# Shaping a nanobody against a Roadblock/LAMTOR2 domain-containing protein

The starting design is a 116-residue nanobody (VHH) that rests its three CDR loops and part of its framework against a Roadblock/LAMTOR2 domain-containing protein from Lymnaeoidea. All structures and binding outcomes here are computed predictions, not measurements.

The target, possibly one domain of a larger protein: MADDMLRSSLECLLEMLLQRGKVSQAFVATVQGEILAKTSGLHVKEQDVMTIVCCLTSSYQGVTRITLFTIAYQCFKLVQSSTLVGRADNSIFVALQGKQTIIVGFAHPSFPGSCIREIQELSQALSQRGL

The starting nanobody: QVQLQESGGGLVQAGGSLRLSCVASGRIDSNYFMVWFRQAPGKERKFVAAINDEISWDAESVKGRFTISRDNAKNTVHLQMNSLKPEDTAVYYCHSDHIKYKEEYWGKGTQVTVSS

Structure prediction before any mutation:
């Protein structure tokens, strides 16, 4: 359907994101938990998406914990970039809510600013497509 | 644009402490992370700690021993290193990781040597 064309377009954007070398895995989903596209090898489930969505949309600004793929992340909302950042010993994720989507990228903790920038740039590209 | 200068390295005995500083020249704002890396001889650079205006974190290998902090009035980031071990011996680099600009700035590094 139209979703197959959208999925292919989104998967291409995600592969280009990975090739820039600052994000190792990523996905795009709806705020209702539907996974629109993901990078190969990422085993994300609707429940994972909803947990992230709940944290992003909550008015709570304190530290929370999210477990993804057996990894416990300490999560904090960054006001300056309007992102949710999860940190663990060898991994971070950056989540951002766009118009109709949630964008999540996973990376090594060495380049947090670059990861945020890459996810924000992807969000801008999706926004230009009405997403 | 941004130039980074580290200081505070030196020779210290195991169990001792050092405080590294990284002074940034040029534009500093809330849109960047300052990151410490270290490189032991013959090895790749490894992440040590990162900080911005809102949060900080550190590598597991230094957790509880190293503390990163920031003094925005002086455009300076510090790395307080306690309970030093010989395996902490490395050149320590300061790095600017900006959330808006594709610009990488590295200091020239400061040597830390921890003797047994």
């Amino acid at each position: 359907m139209a979703d197959d064309m959208l999925r292919s377009s989104l998967e291409c954007l995600l592969e280009m994101l990975l090739q820039r070398g600052k994000v190792s895995q990523a996905f795009v989903a709806t705020v209702q938990g539907e996974i629109l596209a993901k990078t190969s090898g990422l085993h994300v489930k609707e429940q994972d998406v909803m947990t992230i969505v709940c944290c992003l949309t909550s008015s709570y600004q304190g530290v929370t914990r999210i477990t993804l793929f057996t990894i416990a992340y300490q999560c904090f909302k960054l006001v300056q970039s309007s992102t949710l950042v999860g940190r663990a010993d060898n991994s971070i994720f950056v989540a951002l809510q766009g118009k109709q989507t949630i964008i999540v990228g996973f990376a090594h903790p060495s380049f947090p600013g670059s990861c945020i920038r890459e996810i924000q740039e992807l969000s801008q590209a999706l926004s230009q497509r009405g997403l | 644009q941004v130039q980074l200068q580290e200081s505070g390295g030196g020779l210290v005995q195991a169990g001792g402490s050092l405080r590294l500083s990284c002074v940034a020249s040029g534009r500093i704002d809330s849109n960047y992370f300052m990151v410490w890396f270290r490189q032991a001889p013959g090895k790749e650079r490894k992440f040590v700690a990162a900080i911005n205006d809102e949060i900080s974190w550190d590598a597991e290998s230094v957790k509880g021993r190293f503390t990163i902090s920031r003094d925005n009035a002086k455009n300076t980031v510090h790395l307080q290193m306690n309970s030093l071990k010989p395996e902490d011996t490395a050149v320590y680099y300061c790095h600017s990781d900006h959330i808006k600009y594709k610009e990488e700035y590295w200091g020239k590094g400061t040597q830390v040597t921890v003797s047994s």

Numbering runs sequentially along each chain and follows no antibody scheme. The binder's CDR2 lies across target strands carrying Phe76, Leu78, Arg87 and Ile92. Binder Phe33 and CDR3 meet a target helix that begins at Pro112, while framework Phe37 and Phe47 cover the loop leading into it. Each round makes one change to the best design so far.

## The target's strands and the start of its helix

With Glu54→Trp in CDR2, the binder is expected to bind far less tightly. The glutamate rests against target Leu78 and hydrogen-bonds to the backbone of target Val79. The tryptophan variant cannot be placed reliably on the target, so its contacts are unknown, though a large, rigid ring may be hard to fit here.

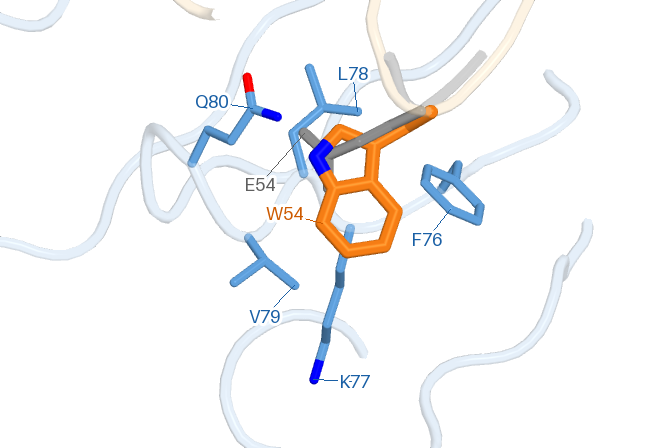
Glu54→Trp overlaid on the earlier design's pose near target Leu78, Val79 and Gln80, with the old side chain gray, the new one orange and target residues blue. In every panel, a dashed line is a polar contact in that particular model; the description keeps to bonds found in a majority of the models.

Checked in silico, Glu54→Ser looks like a major downgrade. Serine makes no lasting contact with the target, probably because it is too short. Nearby, binder Ser30 leaves target Gln80, binder Ile55 leaves target Leu78, and binder Ser56 loses its backbone hydrogen bond to target Arg87. New contacts from binder Phe33 and Glu104 to target Phe76 and Ser114, respectively, do not compensate. Glu54 may therefore help seat its whole loop.

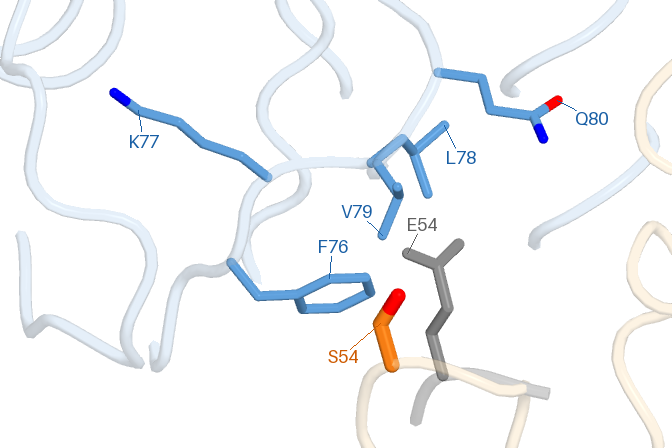
Glu54→Ser beside target Leu78, Val79 and Gln80.

Relative to the best design so far, Phe33→Val in CDR1 is predicted to make a much poorer binder. The phenylalanine covers target Pro112, Gly113 and Ile116, and with valine no dependable binding arrangement emerges. Glycine leaves a helix surface open for a flat ring to lie on, and a short, branched side chain probably cannot span that patch.

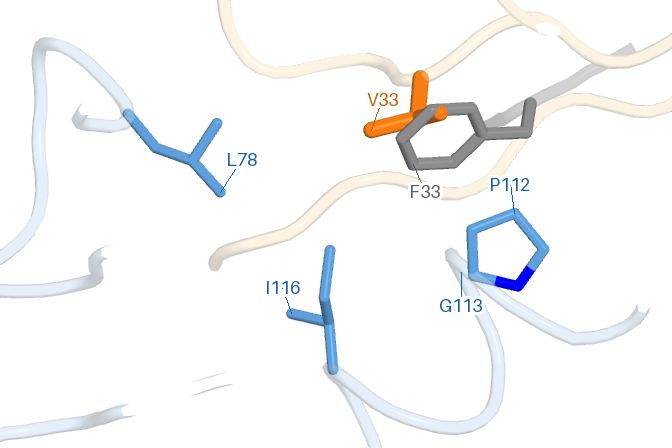
Phe33→Val with target Leu78, Pro112, Gly113 and Ile116.

Applied to this binder, Glu54→Met is predicted to be highly detrimental to binding. Methionine has roughly glutamate's reach and could in principle lie against target Leu78, but the variant's position on the target is uncertain. What it lacks, like tryptophan and serine, is a carboxylate, which suggests that this site needs both length and a strong hydrogen-bond acceptor.

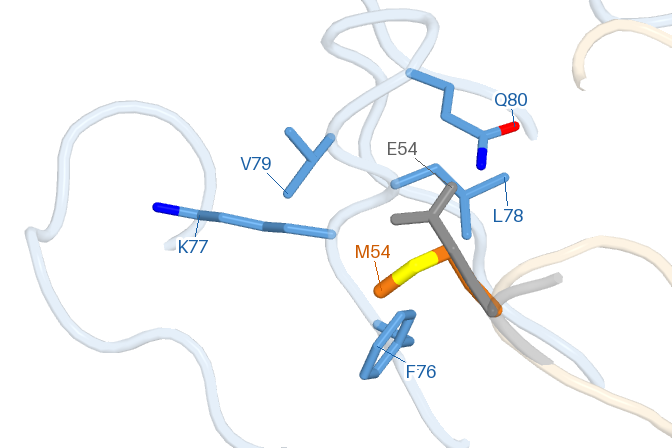
Glu54→Met overlaid on the earlier design's pose, near target Leu78, Val79 and Gln80.

When Asp97→Asn is made in CDR3, the computed affinity drops sharply. The aspartate nestles against target Phe111, Gly113 and Ser114, hydrogen-bonding to the backbone of the latter two and to the serine's side chain. The first turn of a helix has unpaired backbone NH groups and a partial positive charge, a natural site for a carboxylate. Asparagine keeps the shape but is neutral, and it yields no trustworthy complex, so the charge probably matters.

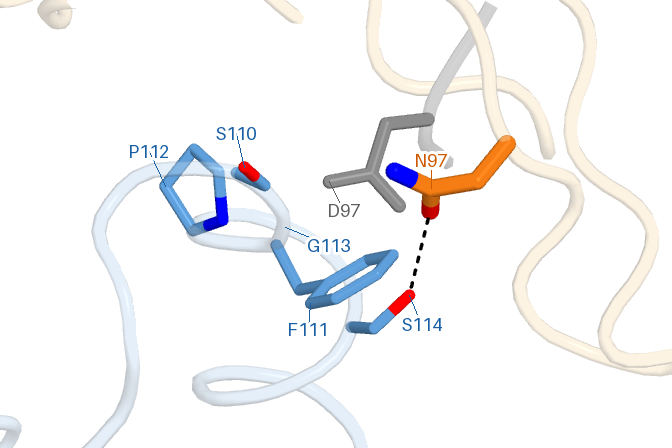
Asp97→Asn with target Phe111, Gly113 and Ser114.

## CDR3 along the target helix

With Lys100→Thr, the binder is expected to bind less tightly. Both side chains only graze target Arg117, so the contacts do not explain the loss. The starting sequence remains the best design so far.

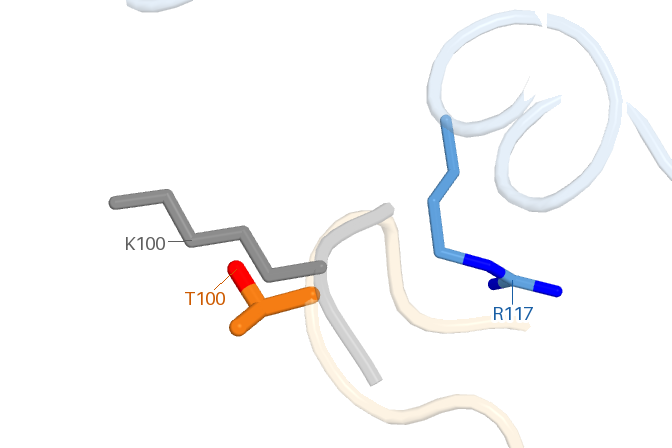
Lys100→Thr near target Arg117.

In silico, His98→Ser looks like an upgrade, and it is carried forward. Before and after, this position hydrogen-bonds to target Arg117 through its own backbone, so no new contact accounts for the gain. A smaller side chain may simply let the loop settle more comfortably.

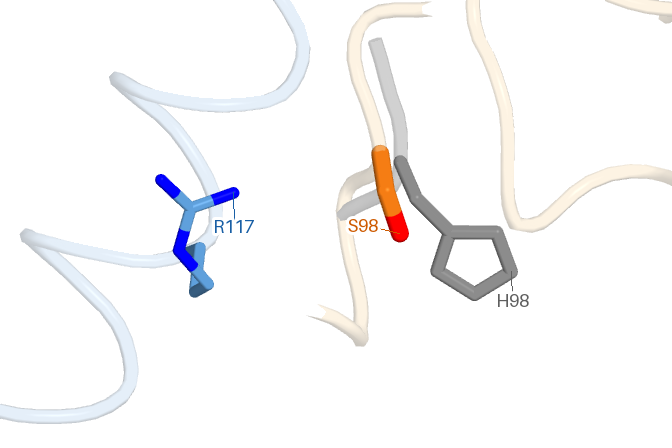
His98→Ser beside target Arg117.

Compared with the best design so far, which now carries Ser98, Asp97→Gln gives a much poorer predicted binder. The aspartate's hydrogen bonds to target Gly113 and Ser114 give way to a complex too uncertain to interpret. Glutamine is neutral like asparagine and also longer, which fits the idea that the start of this helix favors a compact acid.

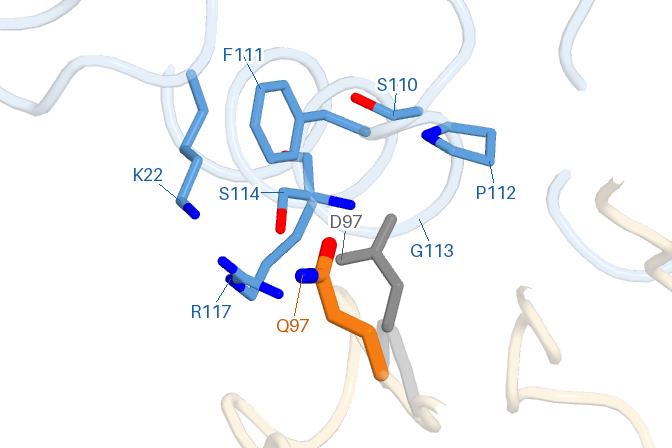
Asp97→Gln overlaid on the earlier design's pose, with target Phe111, Gly113, Ser114 and Arg117.

## CDR1 and CDR2 around the target's strands

Ser30→Thr in CDR1 is predicted to be roughly neutral for binding, and serine stays. In the best design so far, Ser30 touches and hydrogen-bonds to target Gln80, whereas threonine only brushes it. Elsewhere, binder Glu60 meets target Asp89, while target Arg87 loses its bond to binder Ser56 and has the like charge of binder Lys63 nearby. The small net effect suggests that the bond from position 30 is dispensable.

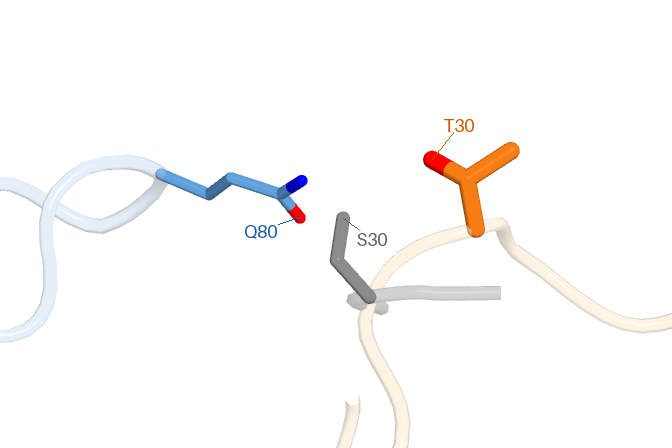
Ser30→Thr next to target Gln80.

When Ile55→Leu is made in CDR2, the modelled affinity slips. Isoleucine at this stage touches target Phe76, Leu78 and Val85, a hydrophobic patch on the strands. Leucine keeps Phe76 and Leu78 but misses Val85, and a contact gained between binder His95 and target Phe111 does not offset the change. The two side chains are the same size, so the position of the branch seems to matter.

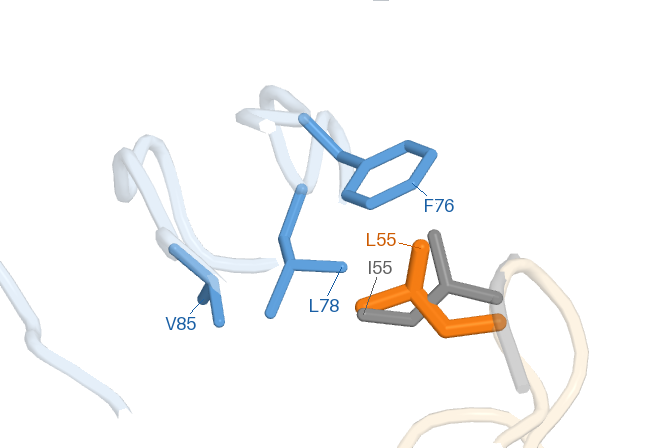
Ile55→Leu with target Phe76, Leu78 and Val85.

With Trp57→Phe in CDR2, the binder is expected to bind more tightly, and this change joins Ser98. Tryptophan lies against target Arg87, Ile92, Pro109 and Pro112 and hydrogen-bonds to the backbone of Pro109. Phenylalanine gives up that bond but keeps all those neighbors and adds target Val85. Binder His95 also meets target Phe111. The smaller ring may fit better between strands and helix, enough to outweigh a lost hydrogen bond.

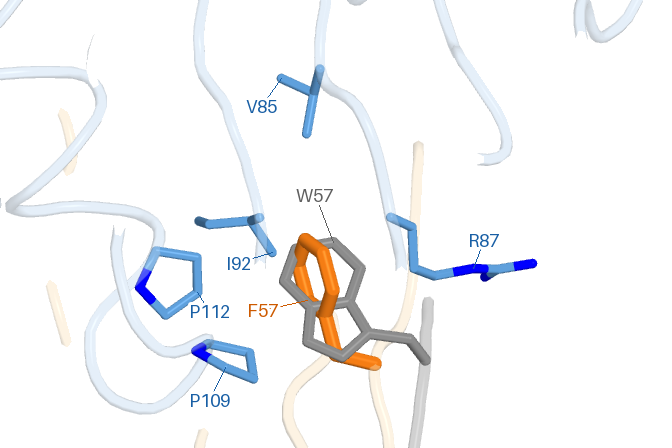
Trp57→Phe among target Val85, Arg87, Ile92, Pro109 and Pro112.

## The helix face and the neighboring hydrophobic patch

Checked in silico on the design carrying Ser98 and Phe57, Phe33→Val looks like a severe downgrade. As in the earlier round, removing the ring from target Pro112, Gly113 and Ile116 leaves no reliable placement for the binder. The changes adopted since then apparently do not reduce the need for it.

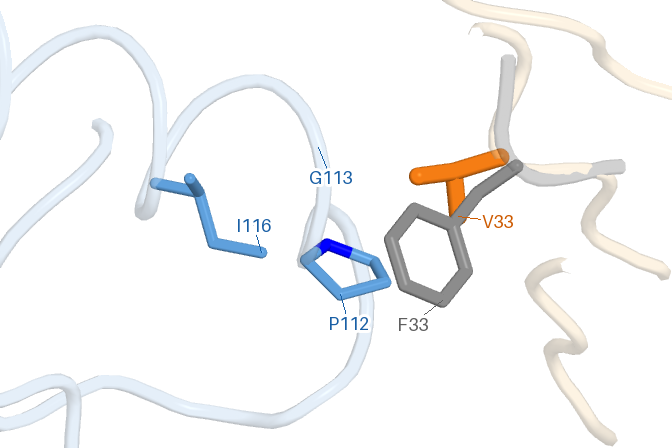
Phe33→Val overlaid on the earlier design's pose, with target Pro112, Gly113 and Ile116.

Relative to the best design so far, Ile55→Phe is predicted to make a far poorer binder. Isoleucine now touches target Phe76 and Leu78, and so does phenylalanine. The losses lie elsewhere: binder Ser30 parts from target Gln80, and binder Phe47 from target His108. The bulkier ring may nudge the nanobody out of its seat while keeping its own partners.

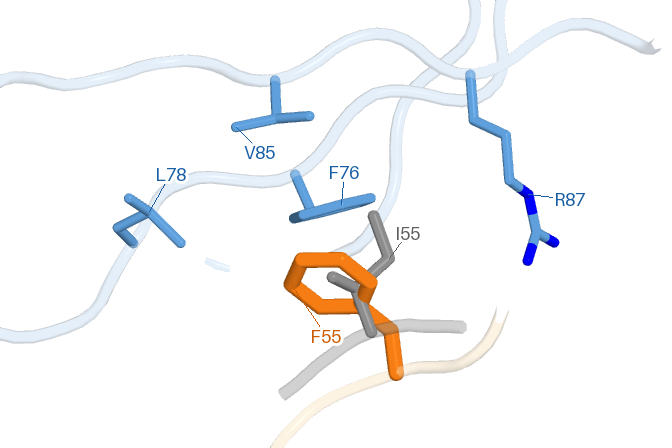
Ile55→Phe with target Phe76, Leu78, Val85 and Arg87.

Applied to the current binder, Asp97→Asn is predicted to be strongly detrimental. Once again, the amide variant has no well-defined position, whereas aspartate bonds to target Gly113 and Ser114. The same result in two backgrounds strengthens the case for a negative charge here.

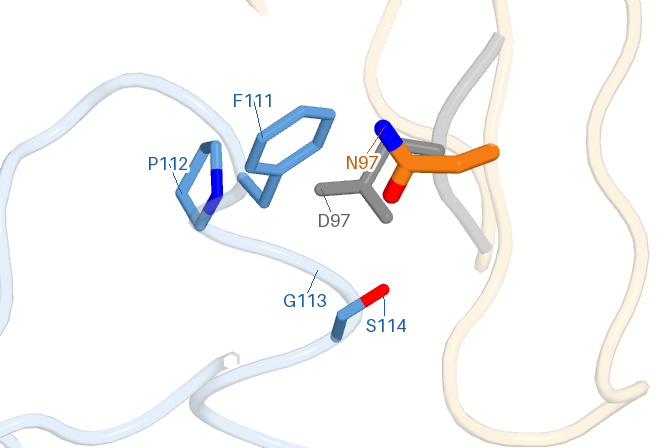
Asp97→Asn overlaid on the earlier design's pose, with target Phe111, Pro112, Gly113 and Ser114.

When Ile55→Val is made, the predicted affinity falls steeply. Valine, one carbon smaller, still touches target Phe76 and Leu78, but the surrounding interface shifts. Binder Glu54 and Phe57 pick up target Gln80 and Phe76, respectively, and binder Asp58 forms a salt bridge with target Arg87. Meanwhile, binder Ser30 loses target Gln80 and binder Phe37 loses target Phe111. CDR2 may be drawing inward at the expense of the overall fit, a reminder that new contacts need not mean a better design.

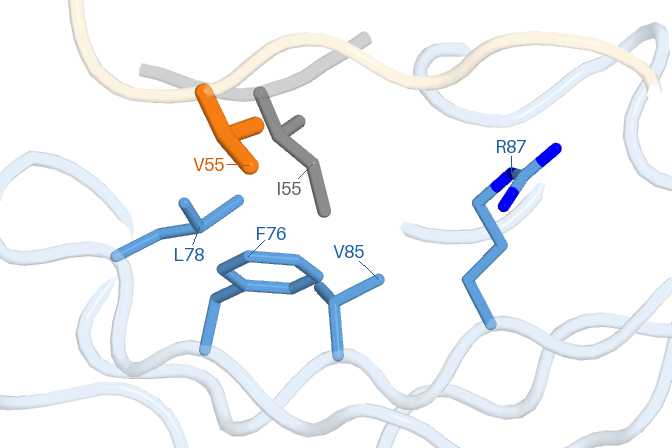
Ile55→Val with target Phe76, Leu78, Val85 and Arg87.

## The whole interface

The best design overall is His98→Ser/Trp57→Phe. It is predicted to bind far better than the start, and its interface is modelled with confidence.

Its sequence: QVQLQESGGGLVQAGGSLRLSCVASGRIDSNYFMVWFRQAPGKERKFVAAINDEISFDAESVKGRFTISRDNAKNTVHLQMNSLKPEDTAVYYCHSDSIKYKEEYWGKGTQVTVSS

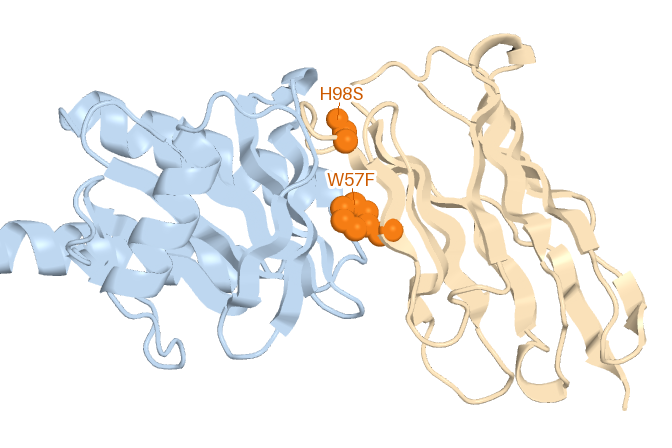
The final complex, with the target pale blue, the binder pale orange and the changed side chains, Ser98 and Phe57, as orange spheres.

On the target's helix, the predictions favor a binder with an aromatic ring at 33 to cover target Pro112, Gly113 and Ile116, and an aspartate at 97 to engage the exposed backbone. Target Arg117 is hydrogen-bonded by the CDR3 backbone. In that loop, serine is preferred to histidine at 98 and lysine to threonine at 100, for reasons the contacts leave open.

Along the target's strands, they favor binder Glu54 to reach the backbone at target Val79, Ile55 to fit target Phe76 and Leu78, and Phe57 to bridge strands and helix. Binder position 30 accepts serine or threonine. The framework contacts, including the salt bridge from binder Lys63 to target Asp89, remain untested.

The changes to avoid, by these predictions, are valine at 33, a neutral amide at 97, and tryptophan, serine or methionine at 54. At 55, leucine, phenylalanine and valine all fall short, which suggests that this target asks for a particular shape as well as a hydrophobic side chain.